Mutations in a nanobody directed at an Ignicoccus PqqD family protein

The target was a PqqD family protein from Ignicoccus, possibly a single domain of it, with the sequence: MLRAEGEVIRVEGNKALLRKGKRKFEMGLGALLLWEAFKEGATVEEVRAQIIALTGMSRDEAERIVHEFVSIGMKSGLIVAPSP

The starting design was a 125-residue nanobody (VHH), with the sequence: DVQLVESGGGSVQAGGSLRLSCAASGKTLRRLAVGWFRQAPGKEREGVAAGFFRFDITYYADSVKGRFTVSLDNAENTVYLQMNSLKPEDTALYYCAASDDSAAPPDDPEEYDYWGQGTQVTVSS

Computed backbone of the complex, before any changes:
Amino acid sequence: MLRAEGEVIRVEGNKALLRKGKRKFEMGLGALLLWEAFKEGATVEEVRAQIIALTGMSRDEAERIVHEFVSIGMKSGLIVAPSP
Amino acid sequence: DVQLVESGGGSVQAGGSLRLSCAASGKTLRRLAVGWFRQAPGKEREGVAAGFFRFDITYYADSVKGRFTVSLDNAENTVYLQMNSLKPEDTALYYCAASDDSAAPPDDPEEYDYWGQGTQVTVSS
Repeated sequence: MLRAEGEVIRVEGNKALLRKGKRKFEMGLGALLLWEAFKEGATVEEVRAQIIALTGMSRDEAERIVHEFVSIGMKSGLIVAPSP
Repeated sequence: DVQLVESGGGSVQAGGSLRLSCAASGKTLRRLAVGWFRQAPGKEREGVAAGFFRFDITYYADSVKGRFTVSLDNAENTVYLQMNSLKPEDTALYYCAASDDSAAPPDDPEEYDYWGQGTQVTVSS
């Protein structure tokens, strides 16, 4: 179970401005969609299924995209795993 | 395996603009974590801006937000740092860096594998 953490400061045009602690991020609307899919907690499998349903992309492509996004999010603090 | 070459540094008066370039060979920057770092005399190297360009995610240090923009020209395999409204405090040696770990934290220089030689930016009042 993974959860999106951070604060959407504003959305301007095709970009969103986010903050997590001292880190400030700008991301496109596609990345924001992925981040928000984890907002209330989700597994990678659940988000992958949502992305396939929304876009029609292959399961393998969705798996790569979600895995890479989660890796970036976890190292940046925008995605967190629950405490043990 | 990756060579990074910065250019575009120089001297400018406060309020001015400069654009730094970082041309890469060896690997496609779009698939790497790419960051700009700077070091002023007597200070530690600090992260300035970074890009995870496959996802259109960019990071900016609080001190440069709203003034600096990082971008990628994928066809030229070149990352840019547009620096506007420059202040004397921005005076530093600016480095382009990249990491094979496409998720490298944007403000941790220890996570970056490849570094350019640096380009000097000097902002006078």

Residues were numbered sequentially along each chain, not by an antibody scheme. All structures and binding outcomes were computer predictions, judged by how a model scored the interface, and none was measured.

The target site combined a strand region, including R23 to G28, with a helical face bearing E68, F69, S71, I72 and K75. In the starting design, the nanobody's CDR2 spanned both: D56 and T58 formed backbone hydrogen bonds with target G28 and E26, while F52, F55 and I57 covered the hydrophobic patch around target F69 and I72. Salt bridges joined binder R54, D62, D101 and D107 to target E68, K24, K75 and R23, respectively. Each variant was built on the running best and compared with it.

The CDR2 mutation F52Q left the score essentially unchanged. F52 had rested on target I72, and glutamine offered a polar amide in place of that ring. The model could not place the variant with confidence, so the tie was weak evidence that the ring was dispensable. The starting design was retained.

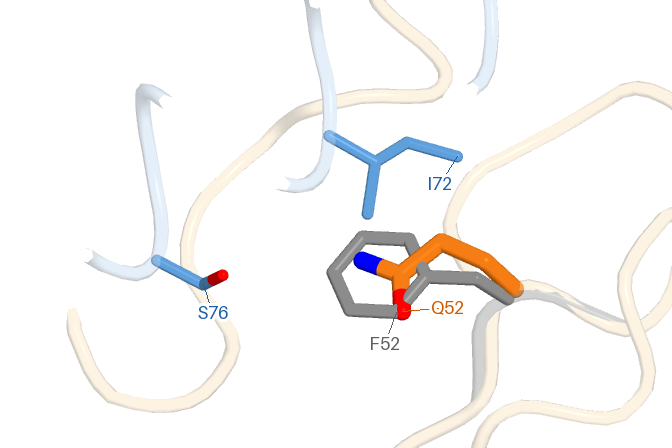
F52Q near target I72 and S76, with the old side chain in gray, the new one in orange and target residues in blue. Throughout, dashed lines are the polar contacts of just the one model drawn; the text counts only contacts that most of the models share.

Combining F52I, D56L and T58K in CDR2 gave a variant that was inferior by the score, and it was dropped. It replaced the ring against target I72 and both residues that paired with the target backbone at G28 and E26. No reliable pose emerged, and the loss could not be assigned to any one mutation.

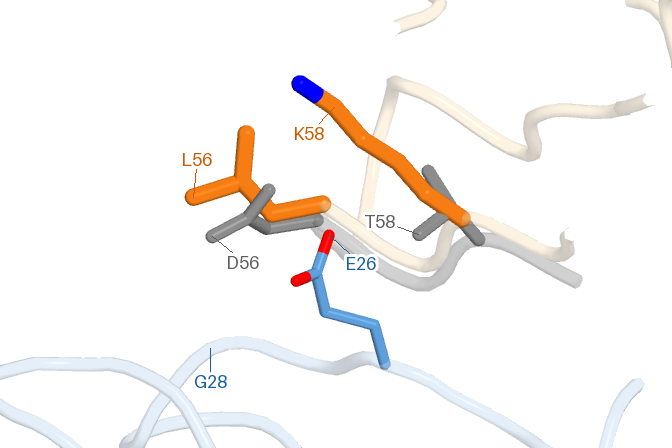
D56L and T58K beside target E26 and G28.

P106Y, in CDR3, was also inferior. The proline had only grazed target S76, and the tyrosine variant's position was uncertain. Proline restricts the backbone, so it may have mattered more for the loop's shape than for direct contact.

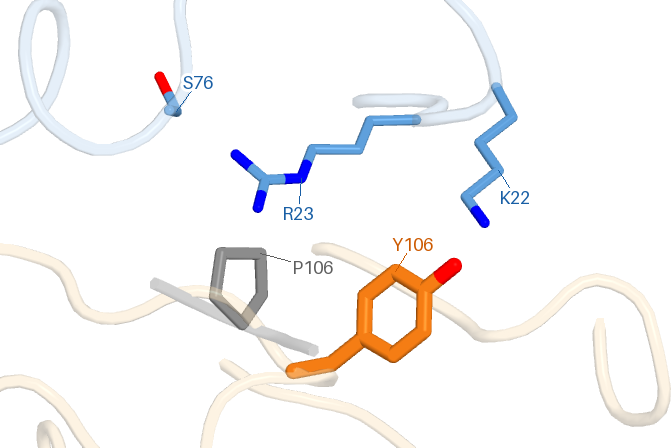
P106Y with target K22, R23 and S76.

With S102V, the CDR3 was again inferior to the original by the score. Serine had made only glancing contact with target I72. Valine might have suited that greasy neighbor, but no dependable pose was obtained to explain the result.

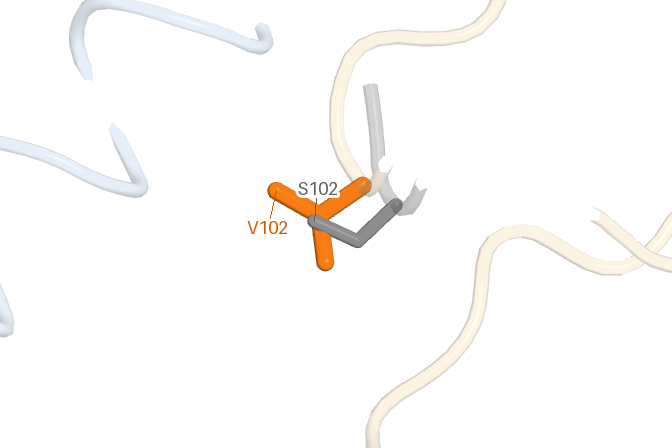
S102V, with no target residue close enough to be drawn.

T58A, in CDR2, proved superior by the score and became the running best. Alanine kept the backbone hydrogen bond to target E26, an interaction that needs no particular side chain. The contacts did not explain the gain.

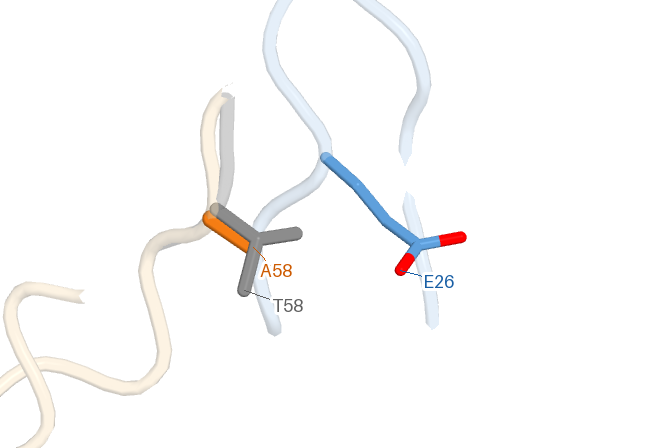
T58A beside target E26.

The CDR2 set F52L, F55L and D56T was markedly inferior and was discarded. F52 had lain on target I72, and F55 had reached target L34, I65, E68, F69 and I72. In the running best, D56 formed a salt bridge with target K15 besides its backbone bond to G28. Losing both rings and that charge together may have been too much, although the variant's placement was too uncertain to tell.

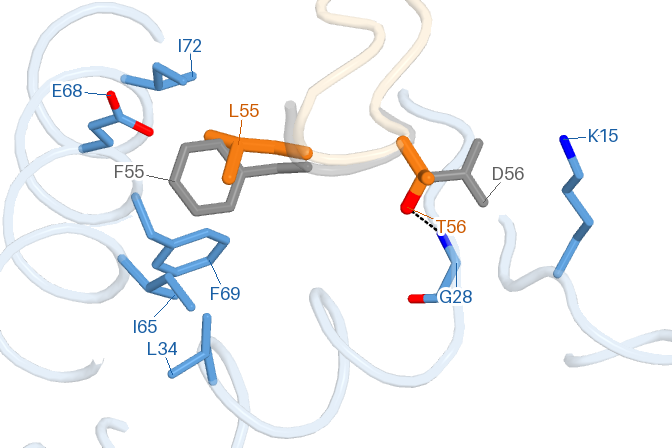
F55L and D56T among target K15, G28, L34, I65, E68, F69 and I72.

F55L alone scored about level with the running best and was not adopted. The smaller leucine still met target E68 and F69 but no longer packed against L34, I65 or I72, and binder A103 lost its contact with target K75. The phenylalanine's longer reach was apparently not essential.

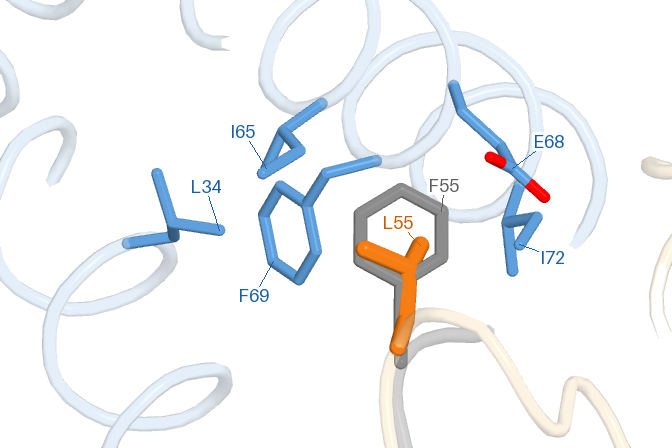
F55L against target L34, I65, E68, F69 and I72.

When F52Y, F55L and A58T were made together, the variant was far superior by the score, and all three were carried forward. Y52 lay on target I72 as phenylalanine had, L55 touched E68, F69 and I72, and the restored T58 kept the backbone bond to E26. Tyrosine preserves the ring while adding a hydroxyl, which could suit a partly exposed position. It was never tested alone, however, and the similar contacts left the large gain unexplained.

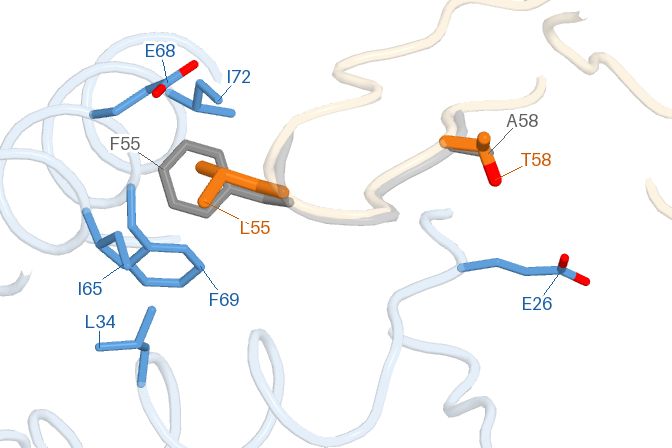
F55L and A58T with target E26, L34, I65, E68, F69 and I72.

A variant carrying T28P, L55I and P105A was inferior, and the running best stood. Binder position 28, in CDR1, had no stable target contact before or after, and I55 met the same target residues as leucine. In CDR3, A105 only brushed target K75, against which proline had packed, while binder E111 gained a salt bridge to that lysine. Altered backbone preferences from the proline changes or isoleucine's branching were possible causes, but could not be separated.

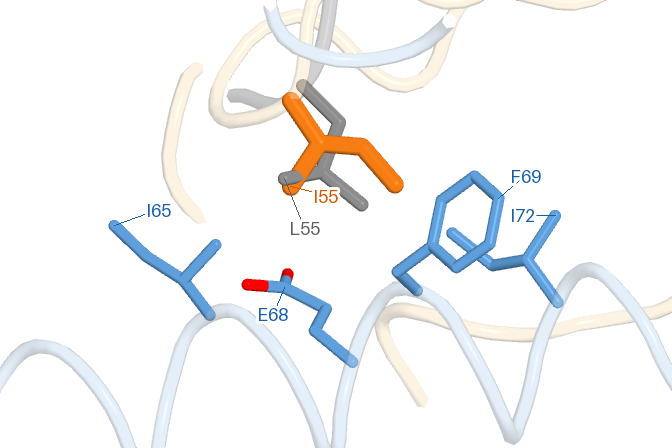
L55I facing target I65, E68, F69 and I72.

Y52W with A103W was inferior by a wide margin. Y52 and the CDR3 residue A103 had both packed against target I72, with A103 also touching S71. Two tryptophans may have overcrowded this part of the helix, though the model found no convincing arrangement to confirm it.

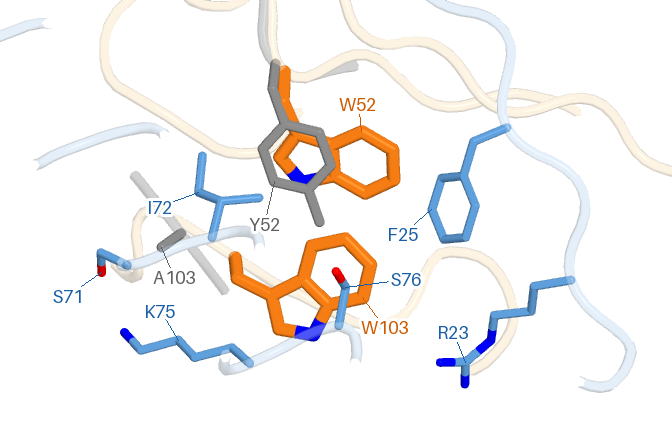
A103W and Y52W with target R23, F25, S71, I72, K75 and S76.

The single CDR2 mutation Y59H was likewise far inferior by the score. Histidine contacted target R23 and F25 just as tyrosine had, so no partner was lost. Its smaller, more polar ring probably made a poorer surface for an arginine and a phenylalanine to lie against.

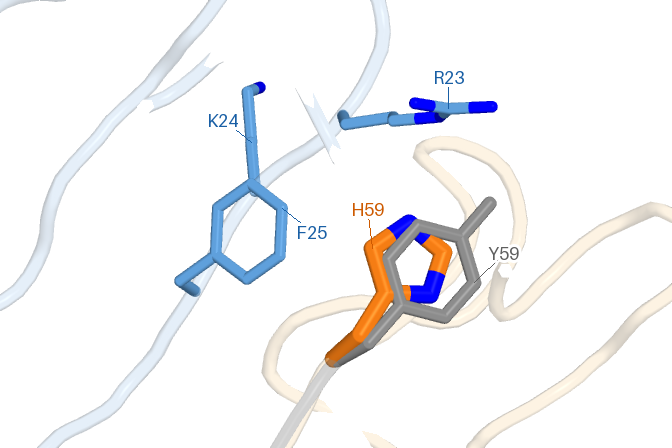
Y59H against target R23, K24 and F25.

Pairing D101S with S102H in CDR3 produced a much inferior variant. D101 had formed a salt bridge with target K75, whereas serine made no lasting contact. H102 packed against target E68, which S102 had only skimmed along with I72. The lost charge pair was a plausible cause, although the histidine may have contributed.

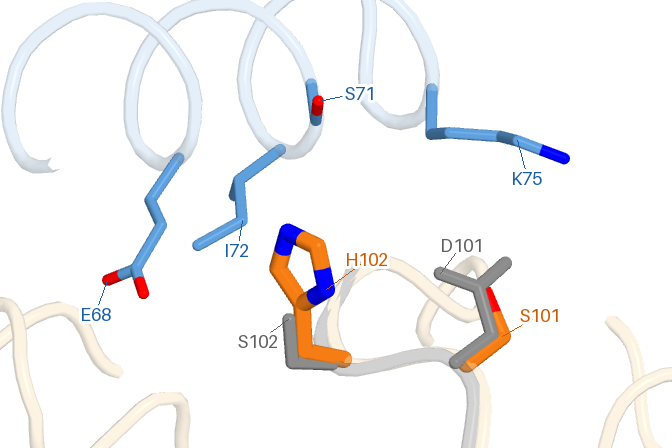
S102H and D101S near target E68, S71, I72 and K75.

Y52L, L55I and I57V together were strongly inferior by the score. The original CDR2 residues had covered the hydrophobic patch, with Y52 on target I72, L55 on E68, F69 and I72, and I57 on A31 and F69. The complex could not be modelled reliably, but the result suggested that size and shape mattered here as well as hydrophobicity.

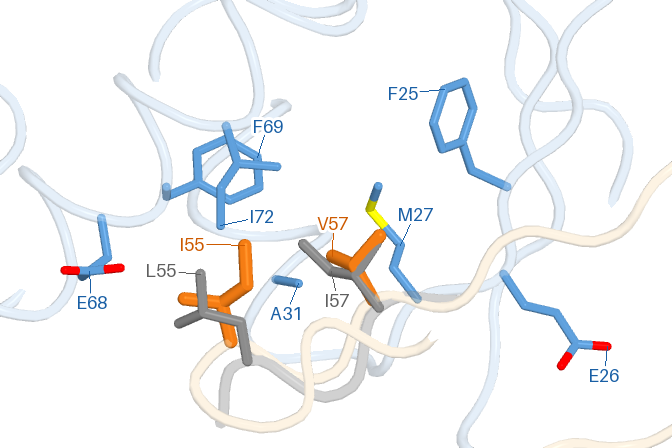
L55I and I57V with target F25, E26, M27, A31, E68, F69 and I72.

D100R, in CDR3, was superior and was taken into the running best. Neither aspartate nor arginine held a steady contact with the target. The charge reversal may therefore have acted indirectly, through loop conformation or overall electrostatics.

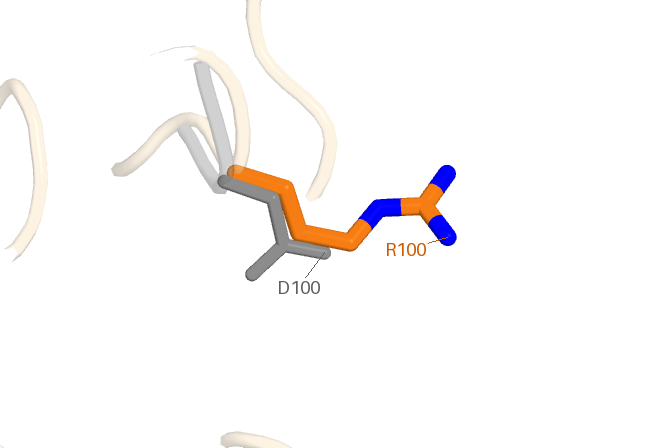
D100R, with no target residue within drawing range.

The combination of R31S and P105A was superior by the score, and both mutations were kept. Binder position 31, in CDR1, made no persistent target contact in either form. A105 eased away from target K75, and binder E111 formed a salt bridge with it. The same exchange had accompanied P105A earlier, suggesting that alanine gave the glutamate access to the lysine. That earlier variant had been inferior, however, and neither mutation could be credited alone.

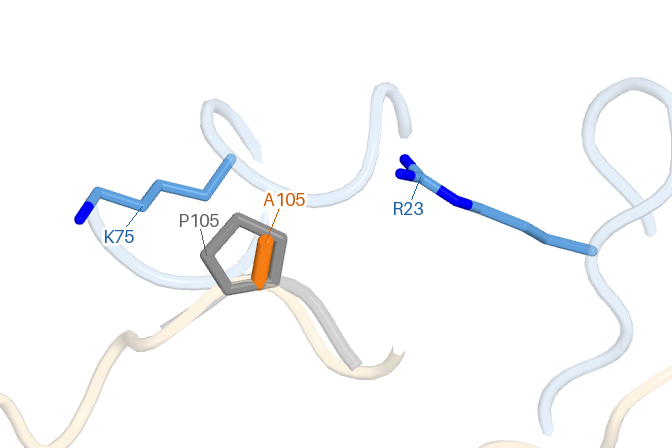
P105A near target R23 and K75.

Introducing P106R made the design far inferior. The proline had again been in only faint contact with target S76, and the variant had no trustworthy pose. Since tyrosine had also been inferior here, loss of the proline's constraint or excess bulk could account for both results.

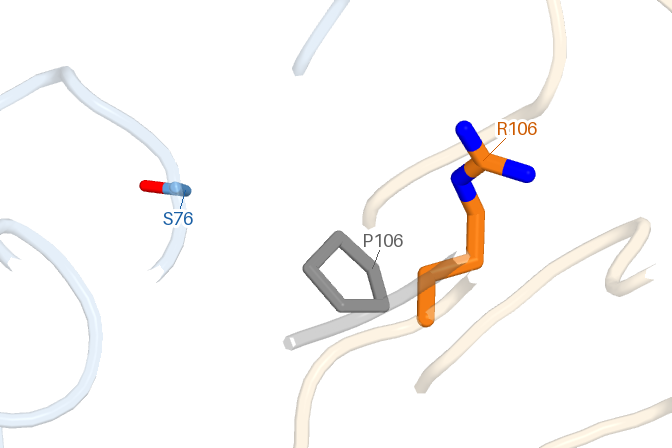
P106R beside target S76.

The CDR3 charge reversal D107K was heavily inferior by the score. Aspartate had formed a salt bridge with target R23, while lysine made only marginal contact with R23 and K75. Replacing an attraction with like charges was the likely cause, and a new hydrogen bond from binder S102 to target E68 did not make up the loss.

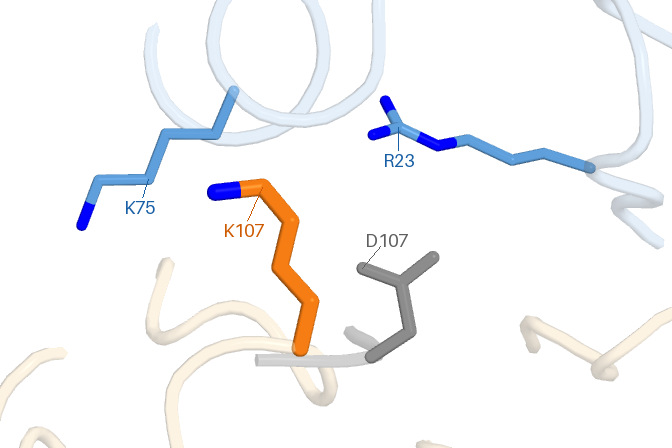
D107K with target R23 and K75.

A103F together with A105Y was also far inferior. A103 had sat against target S71 and I72, and A105 had lightly touched K75. The variant's pose was unresolved, but as with the tryptophan pair, large rings may not have fitted between CDR3 and the helix.

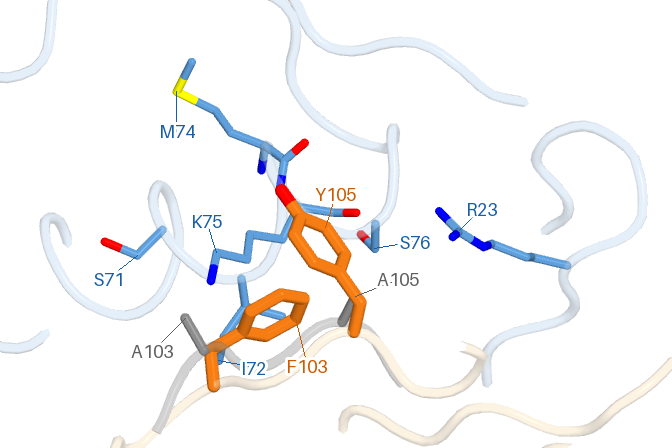
A103F and A105Y, laid onto the earlier design's pose, with target R23, S71, I72, M74, K75 and S76.

The best design overall carried R31S, F52Y, F55L, D100R and P105A, with position 58 back to threonine. It was far superior to the start by the score, and its interface was predicted with confidence. Its sequence was: DVQLVESGGGSVQAGGSLRLSCAASGKTLRSLAVGWFRQAPGKEREGVAAGYFRLDITYYADSVKGRFTVSLDNAENTVYLQMNSLKPEDTALYYCAASRDSAAAPDDPEEYDYWGQGTQVTVSS

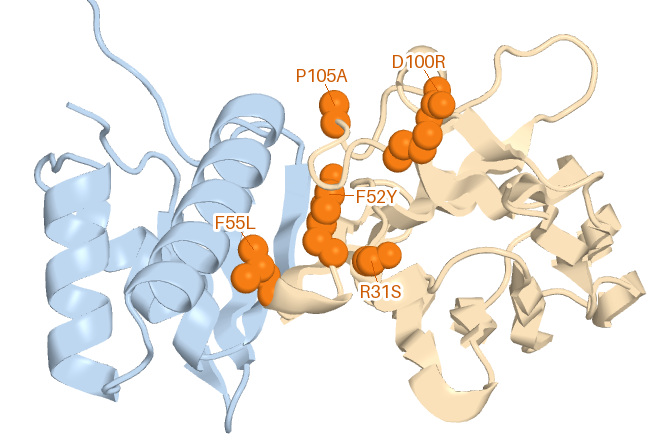
The whole final complex, with the target in pale blue, the binder in pale orange and side chains that differ from the start as orange spheres.

Taken together, the predictions favored a CDR2 that paired with the target strand and covered the neighboring hydrophobic patch. Binder D56, T58 and framework Y60 made backbone hydrogen bonds to target G28, E26 and K24, with either threonine or alanine workable at 58. The preferred design placed tyrosine at 52 on target I72, leucine at 55 on E68 and F69, and isoleucine at 57 on A31 and F69. Tyrosine at 59, against target R23 and F25, was clearly favored over histidine.

Around this core, the predictions favored acidic binder residues facing the target's basic ones: D56 to K15, D62 to K24, D107 to R23, and D101 and E111 to K75, with binder R54 meeting target E68. In CDR3 they favored small residues at 102, 103 and 105, proline at 106 and, without direct contact, arginine at 100. The changes to avoid were a positive charge at 107 and replacement of P106 by a large side chain. On the weaker evidence of combined mutations, so were loss of the acid at 101, bulky rings at 103 and 105, and reshaping the hydrophobic CDR2 residues with aliphatic substitutes all at once.